# Interface substitutions in a minibinder against an Acidilobus TNase-like protein

The surface that the binder covers on its target, a TNase-like domain-containing protein from Acidilobus, is mostly helical, with aliphatic and aromatic side chains bordered by charged ones. The binder, a 91-residue minibinder, meets it chiefly through its second and third helices. All structures and effects described here come from computation, and none from experiment.

Target sequence: MKKDREDSPEPPRGVIEVEGLAMNGLLKSFSVEDCGKPKGYQRIVAETIDGRVIKTGCLEPDAARREVMVMNLYLRQWSKFIVRQDSGR

Starting binder sequence: QKPALNVKTAKRLLKKINKMIKKEKPGSFPHRAGKMMKVIAKKFLKLSAEGPLSKESVLEFQNVLKIAIDLFAQKRPKEGKELMKELFKNN

Backbone model:
């Protein structure tokens, strides 16, 4: 039996898109919703700054948890990283 | 509470991160987590070049980078440990 190349599953639809939008400051918010099937699977529901809603395909529970952390890192950190030492001193 | 993160450390991390990302298929989680580490390190370097950052902001960048490294480590634990050691090398 031949050894295959390392396989890395493609993420569900919309995941790369919402990550890219979050990275570029174009998302207003996101949330997680249950897919219903398979049990425990969830998706990201993201709202753009211009009001469009994007739903990803379904992620297994651990993948969904990881994706939430990625989205939080992109969305929450932009405004908190720019504090200079030159604030009037 | 002196930050371990600084310009020198961020540059060394970025070099290692770039090498590790090249081994990963685009779209895979390790590749996406690697790009996130890269984005954080590059943003720290860009803002640091534009003027000094407060200690609190540097610590926040350090914390966010730690979280991104931990995400990467879920799929690449040896490489994640190497990056974590590099981040706190001078601690």
């Amino acid at each position: 039996m031949k050894k295959d190349r390392e396989d890395s599953p493609e993420p569900p639809r919309g995941v790369i898109e919402v990550e890219g939008l979050a990275m570029n400051g174009l998302l207003k918010s996101f949330s997680v919703e249950d897919c219903g099937k398979p049990k425990g699977y969830q998706r990201i529901v993201a709202e753009t700054i211009d009001g469009r809603v994007i739903k990803t395909g379904c992620l297994e529970p651990d993948a969904a948890r990881r994706e939430v952390m990625v989205m939080n890192l992109y969305l929450r950190q932009w405004s908190k990283f720019i504090v200079r030492q030159d604030s009037g001193r | 509470q002196k930050p371990a993160l600084n310009v020198k450390t961020a540059k060394r991390l970025l070099k290692k991160i770039n090498k590790m990302i090249k081994k990963e298929k685009p779209g895979s989680f390790p590749h996406r987590a690697g790009k996130m580490m890269k984005v954080i390190a590059k943003k720290f370097l860009k803002l640091s070049a534009e003027g000094p950052l407060s200690k609190e902001s540097v610590l926040e960048f350090q914390n966010v980078l730690k979280i991104a490294i931990d995400l990467f480590a879920q799929k690449r634990p040896k490489e994640g440990k190497e990056l974590m050691k590099e981040l706190f090398k001078n601690n």

At the outset, helix 2 of the binder lies against the target's Glu19, Met23, Val70, Tyr74 and Trp78, while helix 3 covers the target's Arg66, Met69, Leu73 and Phe81. Each mutant is built on the running best, initially the starting design, and compared with it.

## The helical face and its flanking loops

The L47Y/P52Y/V64Y mutant is predicted to bind the target far worse. Beforehand, the binder's Leu47 has a backbone hydrogen bond with target Arg84, Pro52 rests on target Gln85, and Val64 grazes target Leu73. Three tyrosines may be too bulky here, but the mutant cannot be placed reliably, and no single substitution can be blamed.

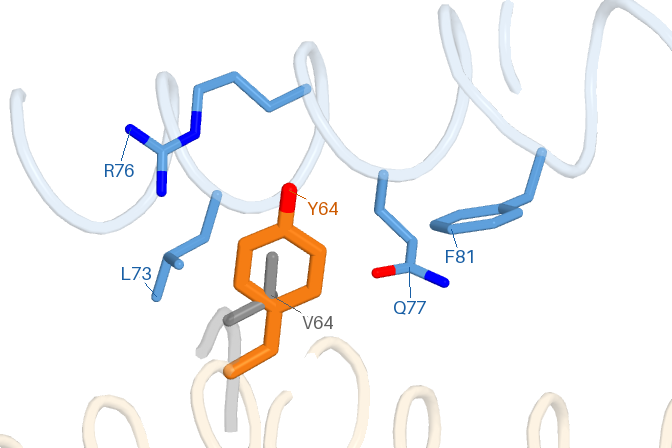
V64Y beside target Leu73, Arg76, Gln77 and Phe81, with the old side chain in gray, the new one in orange and target residues in blue. In every panel, a dashed line is a polar contact in that particular model; the discussion ignores those that don't recur across predictions.

Carrying R32K/S57D/R76Y, the binder falls far short of the running best in modelled binding. Its Arg32 originally forms salt bridges with target Glu19 and Glu67, whereas its Ser57 and Arg76 hardly reach the target. No dependable pose emerges. Lysine keeps the charge at position 32, but may be unable to span two carboxylates as a guanidinium group can.

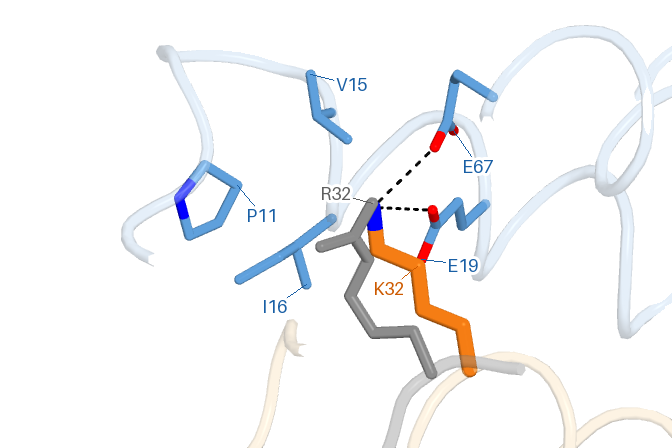
R32K among target Pro11, Val15, Ile16, Glu19 and Glu67.

For A68W, the computed result is much weaker binding. Ala68, on binder helix 3, only brushes target Leu73, and with tryptophan there the complex has no convincing arrangement. The gap is probably too small for an indole ring.

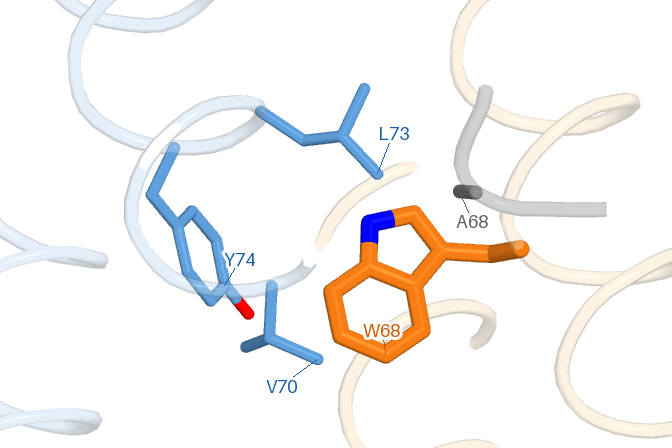
A68W with target Val70, Leu73 and Tyr74.

The F61H/A68Y/R76N mutant is expected to bind far worse. It replaces the binder's Phe61, which lies against target Phe81, and the binder's Arg76, which skims target Glu6. The resulting geometry is uncertain. Another large ring at position 68 could repeat the trouble with tryptophan, although the other substitutions may contribute.

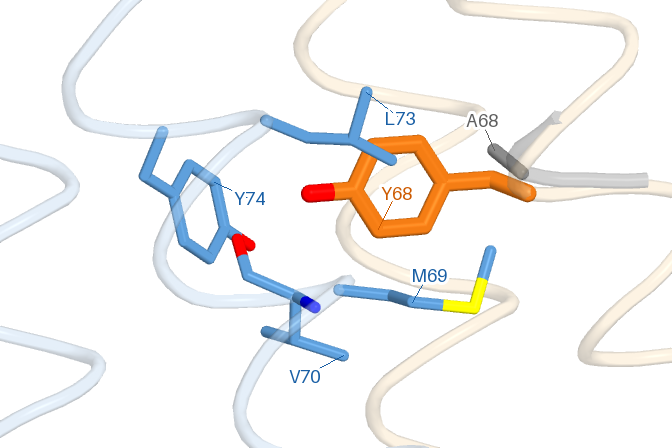
A68Y, overlaid on the earlier design's pose, with target Met69, Val70, Leu73 and Tyr74.

With F29A, the binder greatly underperforms the running best in predicted binding. Phe29, on binder helix 2, covers target Arg66 and Val70. A methyl group cannot replace that nonpolar surface, and the lack of a credible pose suggests that the ring anchors this end of the helix.

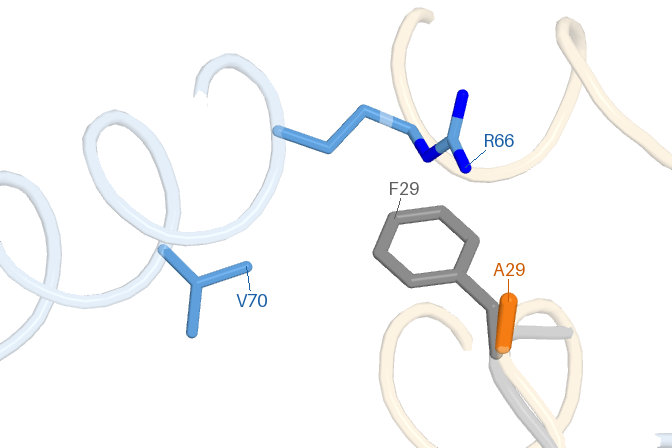
F29A, superposed on the earlier design's pose, with target Arg66 and Val70.

Computation gives S57D much tighter binding to the target. Ser57, on binder helix 3, makes only glancing contact with target Phe81 and Val83, whereas aspartate forms a salt bridge with target Arg84. The pose shifts: binder Val39 gains target Trp78, and binder Leu71 trades target Arg66 for Val70. The new charge pair plausibly drives the gain, and the loss with R32K/S57D/R76Y now points to one or both of its other substitutions. S57D is carried forward.

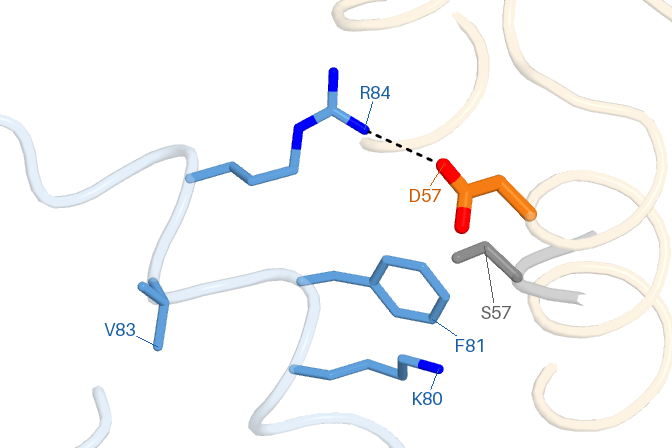
S57D with target Lys80, Phe81, Val83 and Arg84.

## The patch around target Leu73

The V64M mutant is predicted to bind worse than the new running best. Binder Val64 now sits against target Leu73 and Gln77, and methionine reaches further, to the target's Arg76 and Phe81. However, the binder's Val39, Ile40 and Lys43 all lose their packing against target Trp78. Uncovering that ring may cost more than the added contacts return.

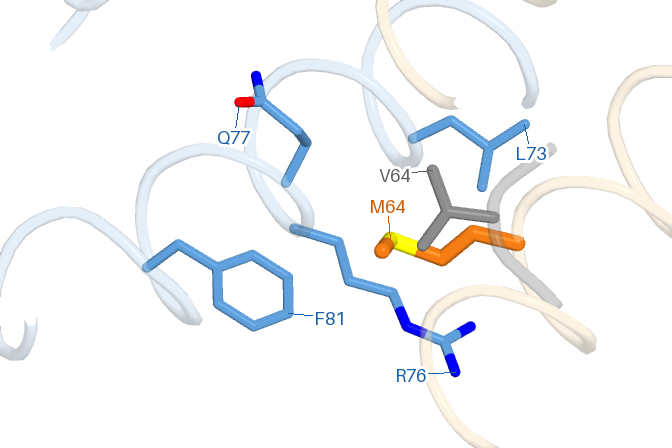
V64M with target Leu73, Arg76, Gln77 and Phe81.

Bearing M36H, the binder trails the running best in computed binding. Met36, on binder helix 2, contacts target Val70, Leu73 and Tyr74. Histidine gains hydrogen bonds to target Glu19 and Tyr74 but gives up Leu73. A flexible nonpolar chain seems to suit this site better, perhaps because the hydrogen bonds do not repay the cost of stripping water from a polar ring.

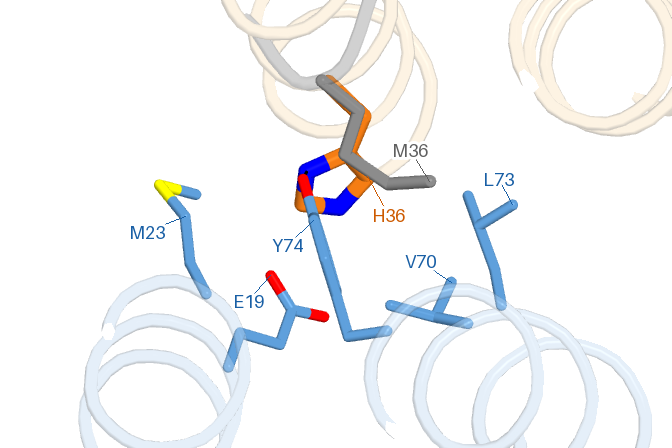
M36H with target Glu19, Met23, Val70, Leu73 and Tyr74.

Much weaker binding is computed for L71Y. Leu71, on binder helix 3, rests on target Met69 and Val70. Tyrosine retains both, adds target Leu73 and hydrogen-bonds to the backbone of Met69. These contacts do not explain the loss.

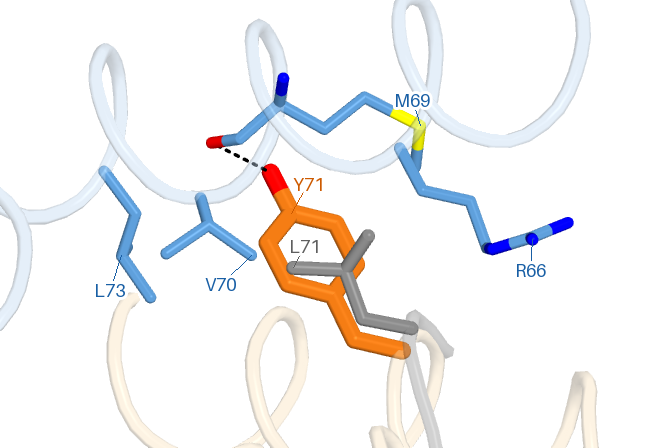
L71Y with target Arg66, Met69, Val70 and Leu73.

## The target's N-terminal region and the surface around its Phe81

The P26K mutant is expected to bind about as well as the running best. In this binder loop, proline and lysine alike scarcely reach target Glu10. Elsewhere, the binder's Glu24 and Arg76 gain polar contacts with target Arg5, without evident benefit, and the substitution is not retained.

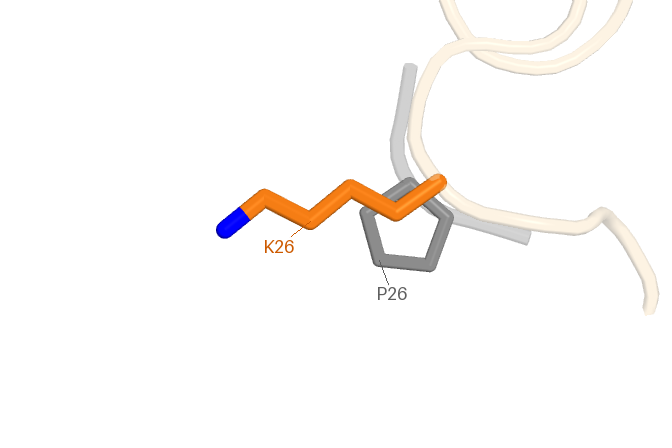
P26K, with no target residue near enough to be drawn.

With K23D/E60S/F61R, the binder ranks far below the running best in predicted binding. Replacing binder Lys23 removes a like charge near target Arg5, but the binder's Glu60 and Phe61 both lay against target Phe81. The mutant adopts a different pose, with Ser60 just touching target Arg13 and Arg61 paired with target Glu17. Loss of the packing around Phe81 is a likely cause, though the substitutions are not tested separately.

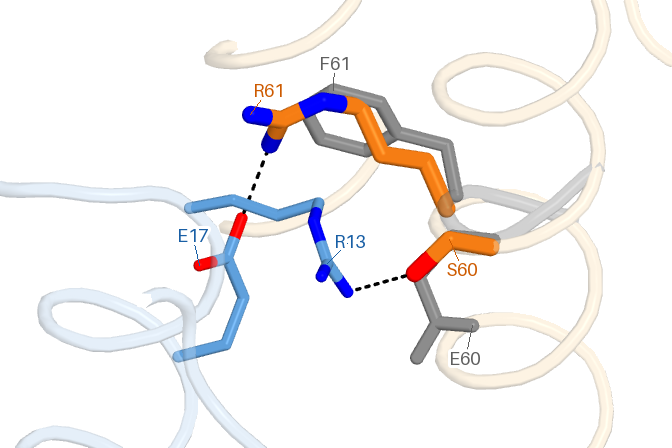
E60S and F61R near target Arg13 and Glu17, with the old binder overlaid on the new pose.

For F61L, the calculation indicates tighter binding. Leucine keeps the contact that phenylalanine made with target Phe81. In addition, binder Lys43 hydrogen-bonds to that residue's backbone, binder Asp57 settles against it, and binder Glu24 pairs with target Arg5. A smaller side chain that is still hydrophobic may let its neighbours close around the target's ring. F61L joins S57D in the running best.

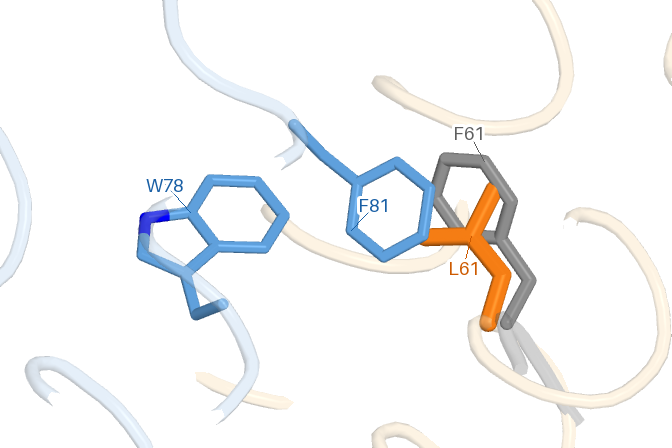
F61L with target Trp78 and Phe81.

## The start of binder helix 2 and the middle of helix 3

The R32L/V64A/R76Y mutant is modelled as binding far worse. It removes the charge through which binder Arg32 engages target Glu19 and Glu67, shortens binder Val64 beside target Leu73 and Gln77, and replaces binder Arg76 near target Arg5. No trustworthy pose results. The missing salt bridges are a reasonable suspect, but their effect is not isolated.

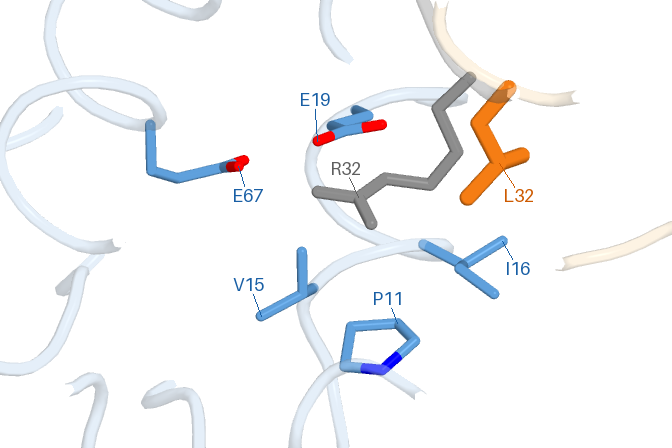
R32L, placed on the earlier design's pose, with target Pro11, Val15, Ile16, Glu19 and Glu67.

Carrying S28H, the binder roughly matches the running best in predicted binding. Ser28, in a binder loop, lies at the fringe of target Ser8 and Pro9. Histidine leans on Ser8 and hydrogen-bonds to its backbone, while binder Arg32 loses contact with target Pro11. Gain and loss may cancel, and serine stays.

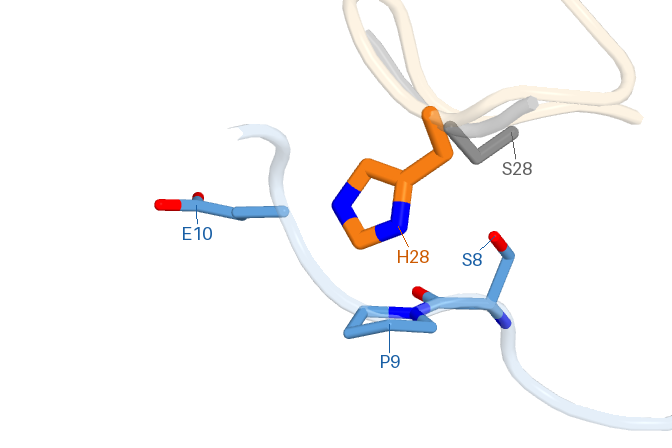
S28H with target Ser8, Pro9 and Glu10.

The prediction for R32N is much weaker binding. Asparagine is neutral and probably too short to reproduce either the salt bridges of binder Arg32 or its packing against target Pro11, and the complex is left without a reliable pose. This single substitution supports the suspicion that losing the arginine also harmed the mutants containing R32K and R32L.

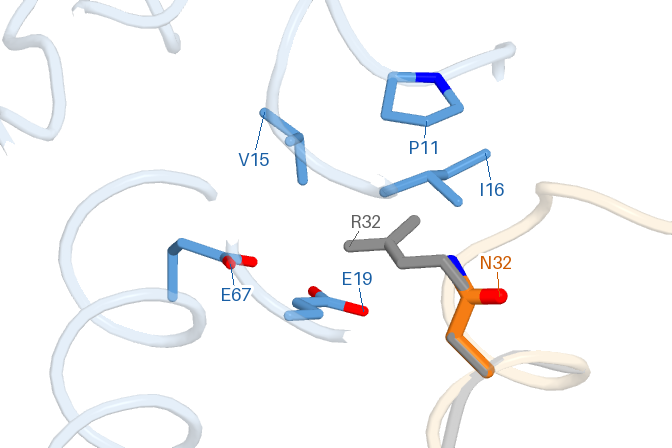
R32N, overlaid on the earlier design's pose, with target Pro11, Val15, Ile16, Glu19 and Glu67.

The S28T/V64M/A68L mutant is predicted to bind better. Binder Thr28 stays as peripheral as serine, but Met64 adds target Trp78 and Phe81 to the contacts of valine, and Leu68 lies against target Leu73, which alanine only grazed. Binder Glu60 gains a hydrogen bond to target Gln77, while the binder's Met36 and Leu71 release target Leu73 and Val70, respectively. V64M alone was unfavourable when position 61 held phenylalanine, so either Leu61 or Leu68 helps to accommodate methionine, or the accompanying substitutions may outweigh its cost. None of the three can be credited alone, and all are kept.

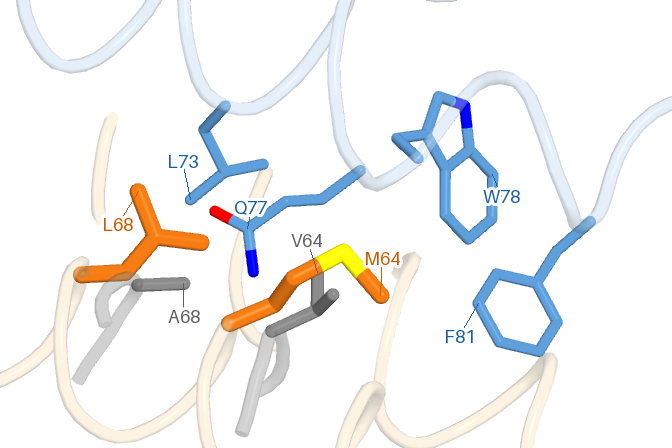
V64M and A68L with target Leu73, Gln77, Trp78 and Phe81.

## The interface as a whole

The best design of the series is S28T/S57D/F61L/V64M/A68L, with far better predicted binding than the start and a confidently modelled interface.

Final binder sequence: QKPALNVKTAKRLLKKINKMIKKEKPGTFPHRAGKMMKVIAKKFLKLSAEGPLSKEDVLELQNMLKILIDLFAQKRPKEGKELMKELFKNN

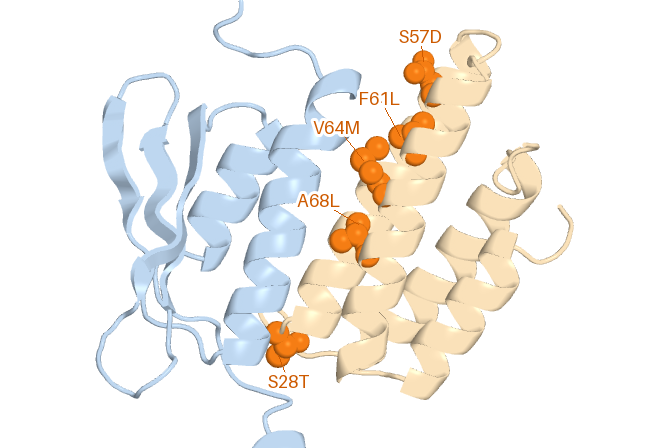
The final complex, with the target in pale blue, the binder in pale orange and the side chains that differ from the start as orange spheres.

On binder helix 2, the predictions favor phenylalanine at position 29 over target Arg66 and Val70, arginine at 32 between target Glu19 and Glu67, and methionine at 36 against target Val70 and Tyr74. The binder's Val39, Ile40 and Lys43 complete this face by covering target Trp78.

On helix 3, they favor aspartate at 57, although its salt bridge to target Arg84 is absent from the final model, where it contacts target Phe81. Aliphatic side chains suit the neighbouring stretch: leucine at 61 and 71 and, in the combination tested, methionine at 64 with leucine at 68, together covering target Met69, Leu73 and Phe81. Binder loop positions 26 and 28 appear tolerant.

The predictions argue against replacing binder Arg32, trimming Phe29, putting histidine at 36, or placing large aromatic rings at 68 and 71. Polar residues at 61 also look unfavourable, though they appear only in combined mutants. Overall, the modelled target prefers complementary charges around a closely fitted nonpolar centre, and extra hydrogen bonds alone do not ensure a gain.